The target is the addiction module toxin RelE from unclassified Candidatus Melainabacteria.

Target sequence: MNWQIIDYKFKKEIDNLPVQCKKKYAVFKYISEHSGLKGIGGYPGFKLEQLKGNLKGVYSVRLNIAYRVLFIVNEEKKLIEIYEVSKHEYNQ

Starting minibinder: MTLLELAEELAREMSAEADDIFDLFAEILLDEAAEDGMTPEDLRADYRYLSENARDFERALRRAKRRR

This is the structural model for those sequences.
């Protein structure tokens, strides 16, 4: 299974993640590369969601309570493109 | 049994495998157990998913390490 993950635009954000989130992102990437969206949805710890409203068609996974990865899926080309890597915690 | 005790048990089972990827998985489970809102059911489900897919993940990790 050969999915391609397009995350080069967010390399700095990914490199600046807390260590626990970097570990979780590494697993996200490996799951995505082997199994695509189906694999991501099979891992309960990601809490995969499809977003609504203005972000319809965008998916979200949790790296931990504070950090999220948003991405877009192209099933035909087996591509996952990172849309956002961001913090949602109140302690900023 | 506390959530931390469960996580430690699952992490030990995961790390009994001799591969680098299983050490990463054990660390993830311990990190998850420290998060607010984590439940034993979710932690066990994560453990099962990771262990069931470990060989596929191991192959990807070994390729990334060799890149040449």
């Amino acid at each position: 299974m050969n999915w391609q993950i397009i995350d080069y635009k967010f390399k700095k954000e990914i490199d600046n993640l807390p260590v626990q989130c970097k570990k979780k992102y590494a697993v996200f990437k490996y799951i995505s590369e082997h199994s695509g969206l189906k694999g991501i949805g099979g891992y309960p710890g990601f809490k995969l969601e499809q977003l609504k409203g203005n972000l319809k068609g965008v998916y979200s996974v949790r790296l931990n309570i504070a950090y999220r990865v948003l991405f877009i899926v192209n099933e035909e080309k087996k591509l996952i493109e990172i849309y956002e890597v961001s913090k949602h915690e109140y302690n900023q | 049994m506390t959530l931390l005790e469960l996580a430690e048990e699952l992490a030990r089972e995961m790390s009994a495998e001799a591969d680098d990827i299983f050490d990463l998985f054990a660390e993830i489970l311990l990190d998850e157990a420290a998060e607010d809102g984590m439940t034993p059911e979710d932690l066990r489900a994560d453990y099962r998913y990771l262990s069931e897919n470990a060989r596929d993940f191991e192959r990807a990790l070994r390729r990334a390490k060799r890149r040449r």

Every structure and binding effect described here is a computational prediction, not a measurement.

## Step 1: L61M

What happens when L61M puts a more flexible side chain in the binder's third helix?

Result: The mutation is predicted to be harmless but brings no gain, so the starting design stays. Methionine rests against target Y30 just as leucine does, suggesting that either hydrophobic side chain can cover this part of the ring.

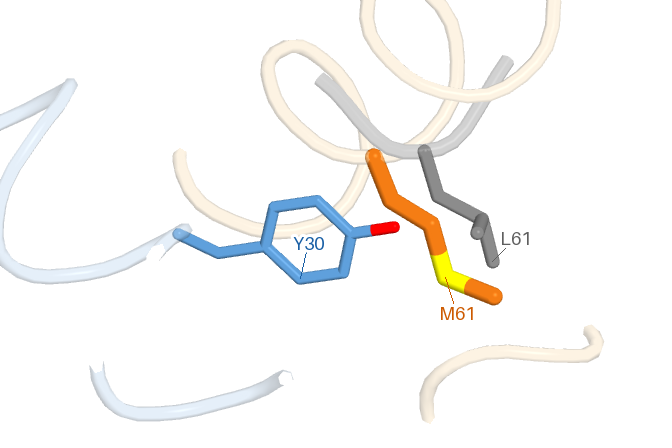
L61M beside target Y30, with the old side chain in gray, the new one in orange and the target in blue. Here and below, any dashes link polar atoms that lie close in one sampled model; only those that persist from model to model count as bonds in the text.

## Step 2: D46Y and L50W

How does the binder fare with two large aromatics, D46Y and L50W, in its third helix?

Result: The pair is predicted to be harmful and is dropped. In the starting design, binder D46 and L50 both lie against target Y43, and D46 hydrogen-bonds to the backbone of target G45. The variant cannot be placed reliably. Crowding or loss of that bond could be responsible.

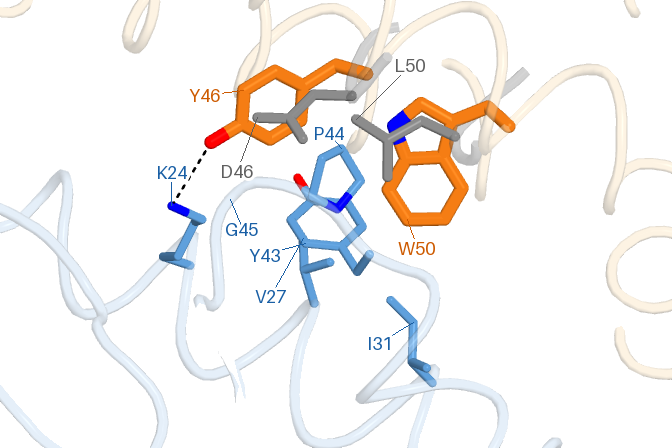
D46Y and L50W among target K24, V27, I31, Y43, P44 and G45.

## Step 3: E32N

What does E32N, in the binder's second helix, do?

Result: It is predicted to be harmful, and the starting design remains the best so far. Binder E32 forms a salt bridge with target K24 and a hydrogen bond to target Y43. Asparagine is shorter and neutral, so it probably cannot fill both roles, though the variant's position is too uncertain to show this.

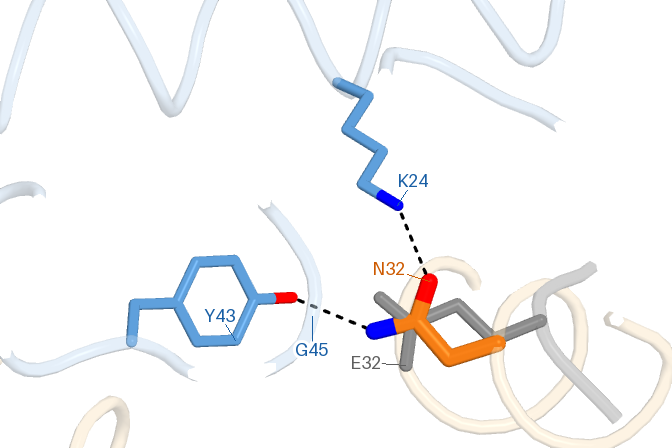
E32N with target K24, Y43 and G45.

## Step 4: E35D and L61Y

What follows from combining E35D, in a binder loop, with L61Y in the third helix?

Result: Together they are predicted to be very helpful, giving a new best design so far. Where binder E35 touched target N64, the shorter D35 forms a salt bridge with target R62 and lies against I65. Binder Y61 only grazes target A26, whereas leucine met Y30.

The whole binder also shifts. Its E32 gains packing against target K24 and Y43, and its D42 against P44. Binder L24 and F25 leave target V27, and binder E27 stops packing against K23. The new charge pair is a plausible contributor, but neither mutation is tested alone.

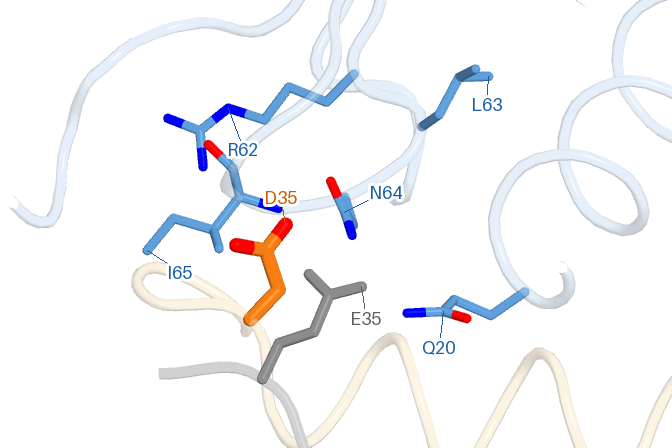
E35D with target Q20, R62, L63, N64 and I65.

## Step 5: D35E and Y49A

What if D35E restores the binder's loop glutamate while Y49A shortens a side chain in its third helix?

Result: This combination is predicted to be very harmful and is not kept. Binder E35 returns to target N64 and hydrogen-bonds to the backbone of I65, giving up the R62 salt bridge. Binder A49 still meets target Y43 but cannot reach I31 as tyrosine does. Either the lost charge pair or the reduced hydrophobic cover could matter.

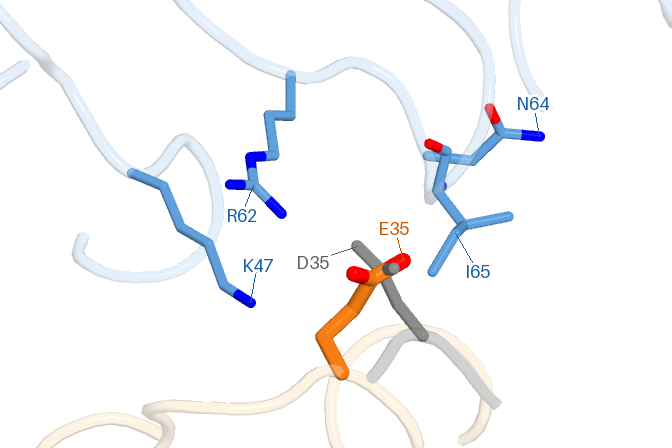
D35E with target K47, R62, N64 and I65.

## Step 6: D46N

How does D46N, which keeps the binder side chain's size and neutralizes its charge, compare?

Result: The mutation is predicted to be strongly harmful, so D46 stays. Aspartate sits against target Y43 and bonds to the G45 backbone, while the asparagine variant has no dependable placement. A carboxylate accepts hydrogen bonds more strongly than an amide, which may be important here.

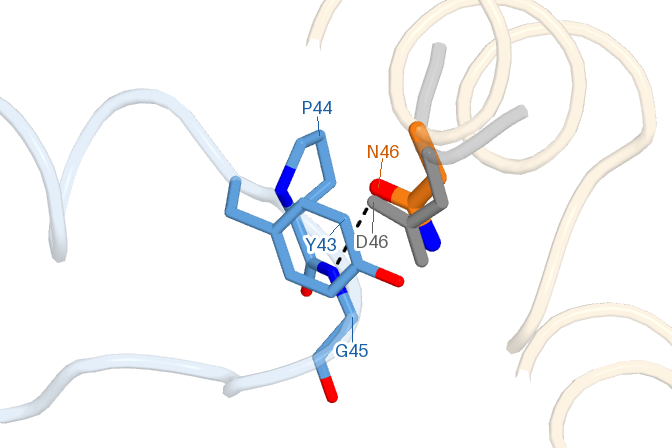
D46N with target Y43, P44 and G45.

## Step 7: F57G

What is the effect of F57G in the binder's third helix?

Result: Glycine is predicted to be very harmful and is set aside. Binder F57 covers target A26, V27 and Y30, whereas G57 makes no lasting contact. Binder E32 also loses its packing against target Y43. Removing the ring probably uncovers a hydrophobic patch, and glycine may loosen the helix too.

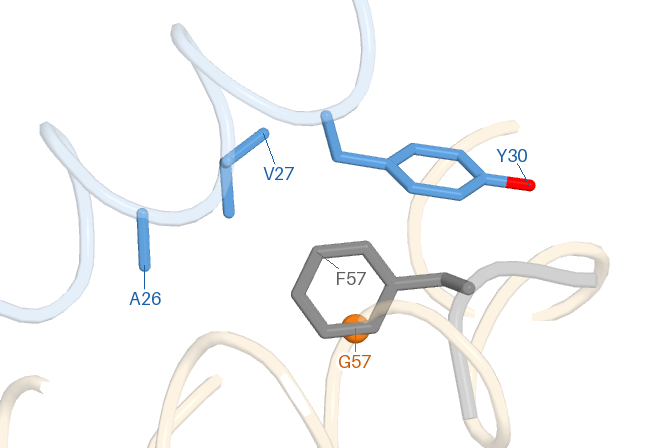
F57G with target A26, V27 and Y30.

## Step 8: A45N and D46H

What happens when neighboring third-helix residues of the binder change through A45N and D46H?

Result: The two are predicted to be highly harmful, and neither is kept. Binder A45 normally rests on target P44, beside the contacts of D46 with target Y43 and G45. No trustworthy arrangement emerges for the variant. Larger side chains may fit poorly so close to the target's backbone, and histidine also removes the negative charge.

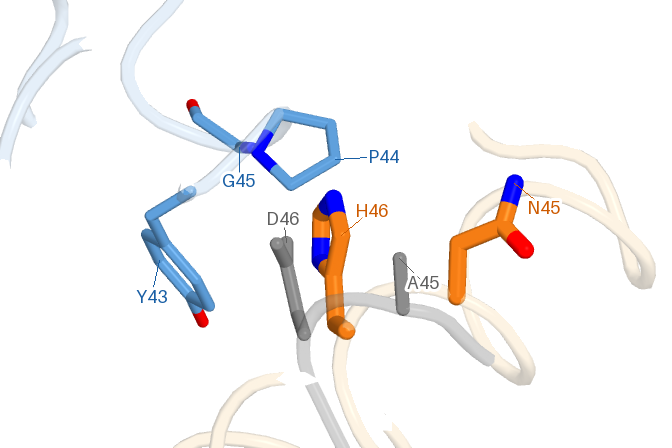
A45N and D46H with target Y43, P44 and G45.

## Step 9: N53V

How does the binder respond to N53V, a polar-to-hydrophobic mutation in its third helix?

Result: Valine is predicted to be very harmful, so N53 remains. Binder N53 lies against target Y30, and with valine the binding geometry becomes uncertain. The contacts do not explain why. One possibility is that valine, which branches next to the backbone, suits this helical site poorly.

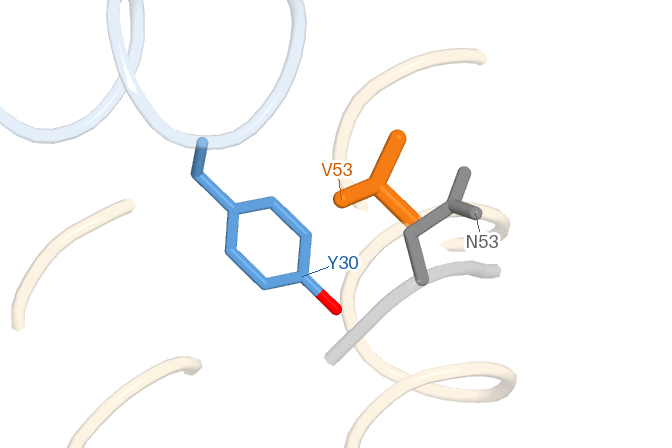
N53V beside target Y30.

## Step 10: E32Q and D42F

What comes of pairing E32Q in the binder's second helix with D42F in its third?

Result: The pair is predicted to be strongly harmful and is discarded. Binder E32 packs against target K24, Y43 and G45, with a salt bridge to K24 and a hydrogen bond to Y43, while binder D42 touches target P44. The variant's placement is unreliable. Glutamine has the length of glutamate without its charge, which echoes step 3, but the bulky phenylalanine could also be responsible.

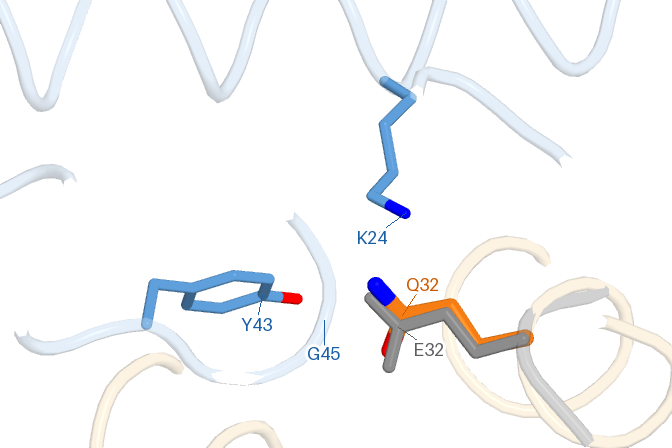
E32Q, with the variant overlaid on the earlier design's pose, beside target K24, Y43 and G45.

## Step 11: D56V

What does D56V do in the binder's third helix?

Result: It is predicted to be harmful, leaving the step 4 design as the best so far. Binder D56 contacts target Y30, but valine lies against target H34 instead, and binder F57 loses touch with target A26. The new contact apparently does not make up for what is lost.

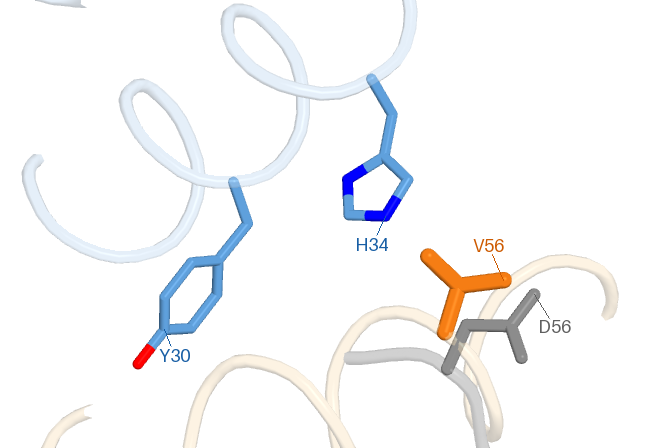
D56V with target Y30 and H34.

## Step 12: E27D and D36P

How do E27D in the binder's second helix and D36P in the following loop perform together?

Result: They are predicted to be helpful, and both join the best design so far. Binder D27 keeps the salt bridge that glutamate made with target K23. Binder P36 brushes target I65, where aspartate brushed R62. Such small contact changes hardly explain the gain. Proline may steady the loop, but its effect cannot be separated from that of E27D.

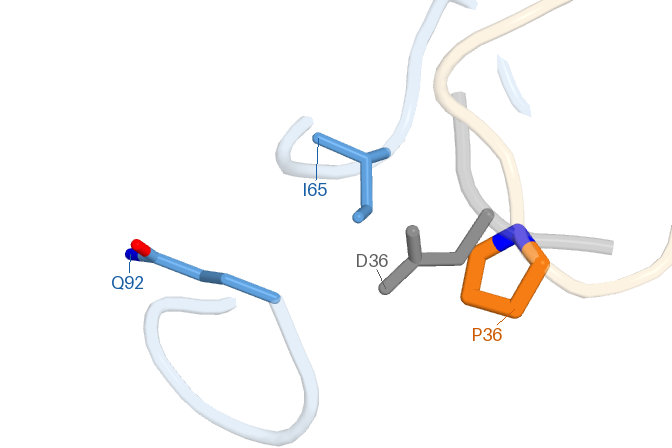
D36P with target I65 and Q92.

## Step 13: L24Q and F57W

What if the binder takes L24Q in its second helix and F57W in its third?

Result: The combination is predicted to be very harmful and is dropped. Binder Q24 still meets target K23, and W57 covers target A26, V27 and Y30 as phenylalanine does. Only the contact of binder M38 with target K47 disappears, so the contacts say little about the size of the effect. Glutamine's polarity or tryptophan's bulk may be unfavorable.

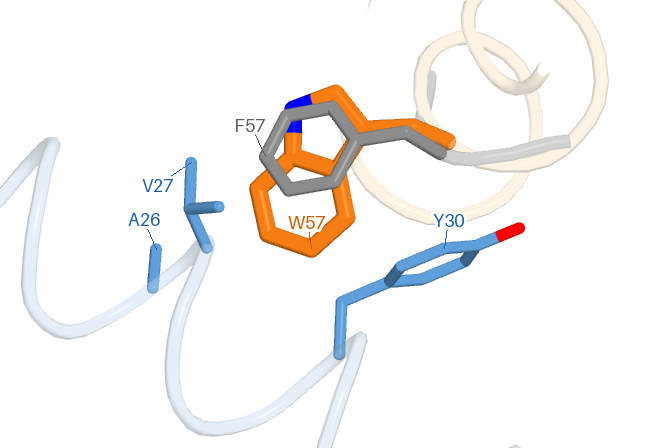
F57W with target A26, V27 and Y30.

## Step 14: D46N

What does D46N do now that the binder carries D27 and P36?

Result: Once more it is predicted to be strongly harmful, and aspartate is retained. Binder D46 still engages target Y43 and the G45 backbone, and the neutral variant again cannot be positioned with confidence. The repeat strengthens the inference that this site needs the carboxylate itself.

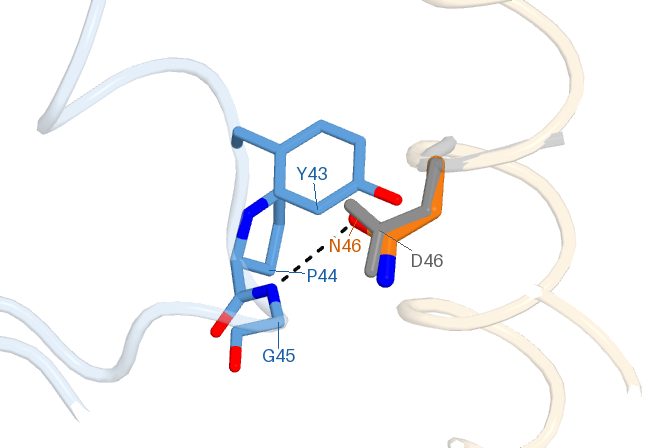
D46N beside target Y43, P44 and G45.

## Step 15: I28V

What happens when I28V trims one carbon from a side chain in the binder's second helix?

Result: The mutation is predicted to be helpful and is carried into the best design so far. Binder I28 touched target K23 and K24, and valine reaches target V27 as well. Binder I21 now meets target Y30, and binder L24 meets V27 and Y30. The smaller side chain may let this helix settle closer to the hydrophobic patch.

In exchange, binder M38 leaves target K47, binder L50 leaves target V27, and binder D35 loses its salt bridge with target R62. That bridge therefore seems dispensable in this arrangement.

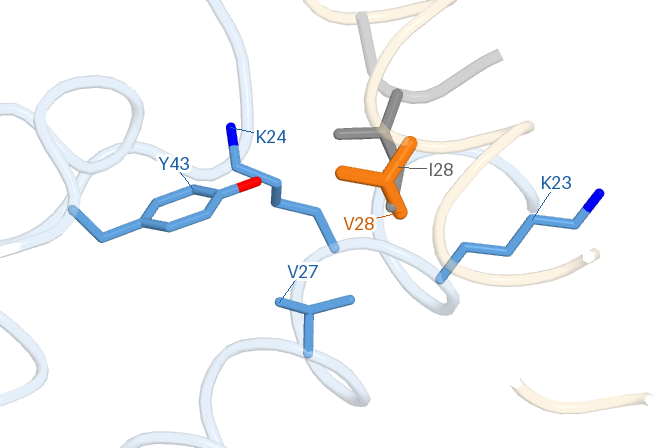
I28V with target K23, K24, V27 and Y43.

## Step 16: L3I and A60R

How does the binder fare with L3I in its first helix and A60R in its third?

Result: These mutations are predicted to be harmful and are not adopted. Binder position 3 has no persistent target contact with either side chain. Binder A60 only skims target Y30, while arginine packs against it and hydrogen-bonds to target N2. However, binder L24 loses Y30. Arginine may disturb the neighboring packing, or L3I may affect the binder's own fold.

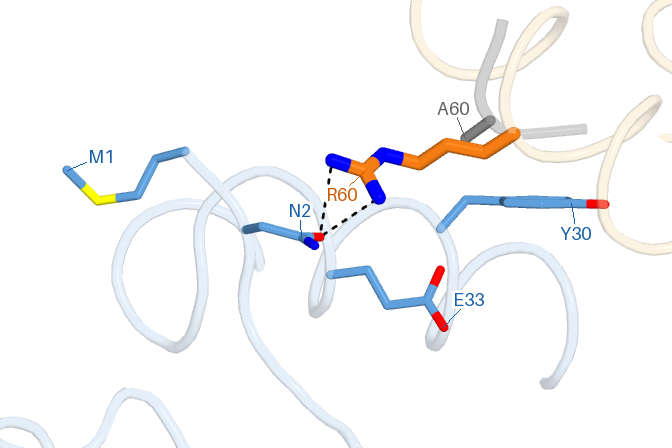
A60R with target M1, N2, Y30 and E33.

## Step 17: D46N and D56A

What results from neutralizing two acids in the binder's third helix with D46N and D56A?

Result: The pair is predicted to be very harmful, so both acids stay. Here binder N46 keeps the contact with target Y43 and the bond to G45. Binder A56 still touches target H34 but loses aspartate's hydrogen bond to it, while binder Y49 gains a bond to the target G39 backbone. Given steps 6 and 14, D46N could account for the outcome even with its contacts intact, leaving the share of D56A unknown.

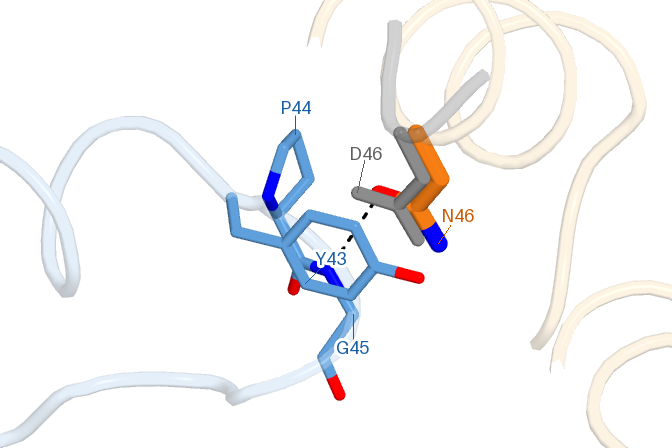
D46N among target Y43, P44 and G45.

## Step 18: F57L

What is the effect of F57L, which keeps this third-helix position of the binder hydrophobic?

Result: Leucine is predicted to be harmful, and F57 stays. Both side chains contact target Y30, I31 and H34, but with leucine, binder I21 loses target Y30. A flat ring probably fits this partly aromatic surface better than a smaller, branched side chain.

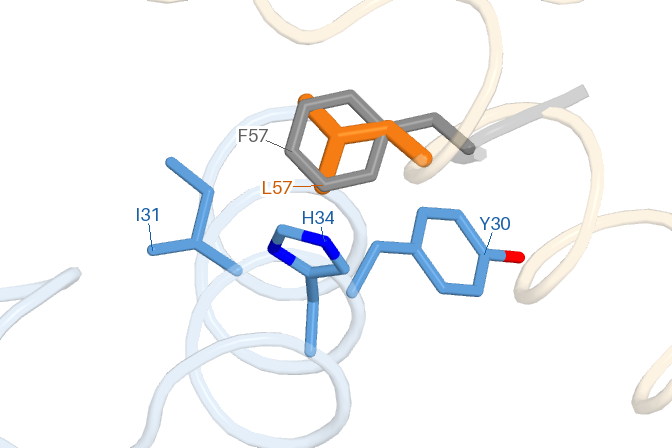
F57L with target Y30, I31 and H34.

## Step 19: D56A and A60R

What happens when D56A and A60R, a turn apart in the binder's third helix, are combined?

Result: Together they are predicted to be highly harmful, and neither is kept. Binder R60 goes beyond alanine's faint contact with target Y30, hydrogen-bonding to target N2 and forming a closely packed salt bridge with E33. Binder A56 loses the hydrogen bond to target H34 and scarcely reaches it. That loss may outweigh the new polar contacts, although neither mutation is tested alone.

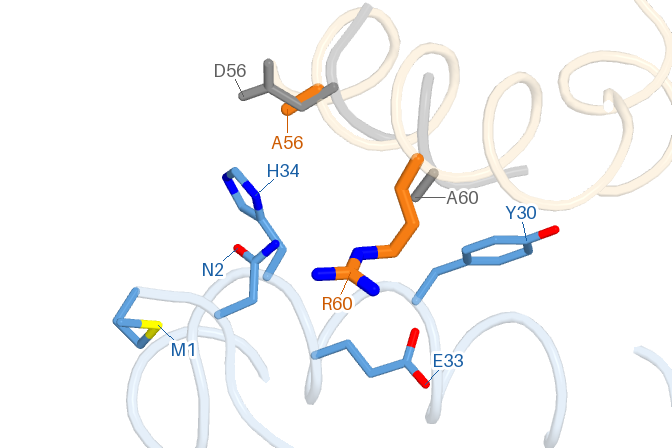
D56A and A60R with target M1, N2, Y30, E33 and H34.

## The final design

The best design overall comes from step 15. It carries E27D, I28V, E35D, D36P and L61Y, has a confidently modelled interface, and is predicted to bind far better than the starting design.

Final sequence: MTLLELAEELAREMSAEADDIFDLFADVLLDEAADPGMTPEDLRADYRYLSENARDFERAYRRAKRRR

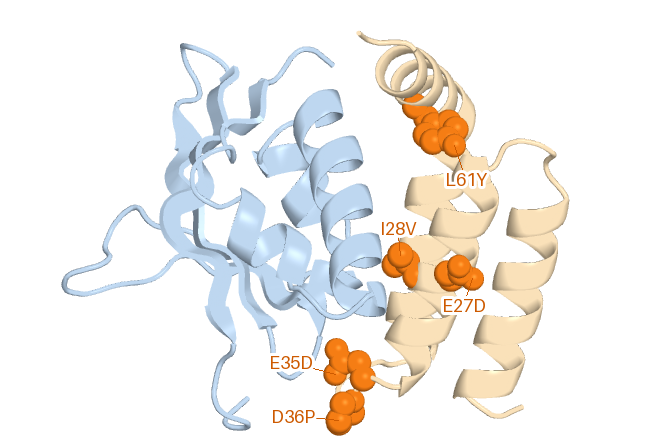
The final complex, with the target in pale blue, the binder in pale orange and the side chains that differ from the start as orange spheres.

## What this target wants from a binder

The predictions favor acidic side chains around target Y43. Binder position 46 calls for aspartate, which bonds to the target G45 backbone, and even asparagine is a poor substitute. Position 32 favors glutamate, which reaches both target K24 and Y43. Nearby, binder Y49 and L50 also lie against Y43, and binder D42 and A45 against P44, though these four are changed only alongside other mutations.

On the target helix bearing V27, Y30, I31 and H34, the predictions favor hydrophobic side chains of well-matched size. Phenylalanine is preferred over leucine or glycine at binder position 57, and valine over isoleucine at 28, with binder I21, L24, F25 and Y61 adding cover. Binder N53 and D56, which end up against target H34, are both favored over valine. Binder D35 with Y61, and D27 with P36, are supported only as pairs.

The predictions argue against neutralizing binder E32 or D46, removing the ring of F57, or adding bulk at and around position 46. They also caution against judging a mutation by its new contacts alone: both variants with binder R60 gain polar interactions, yet both are predicted to bind less well.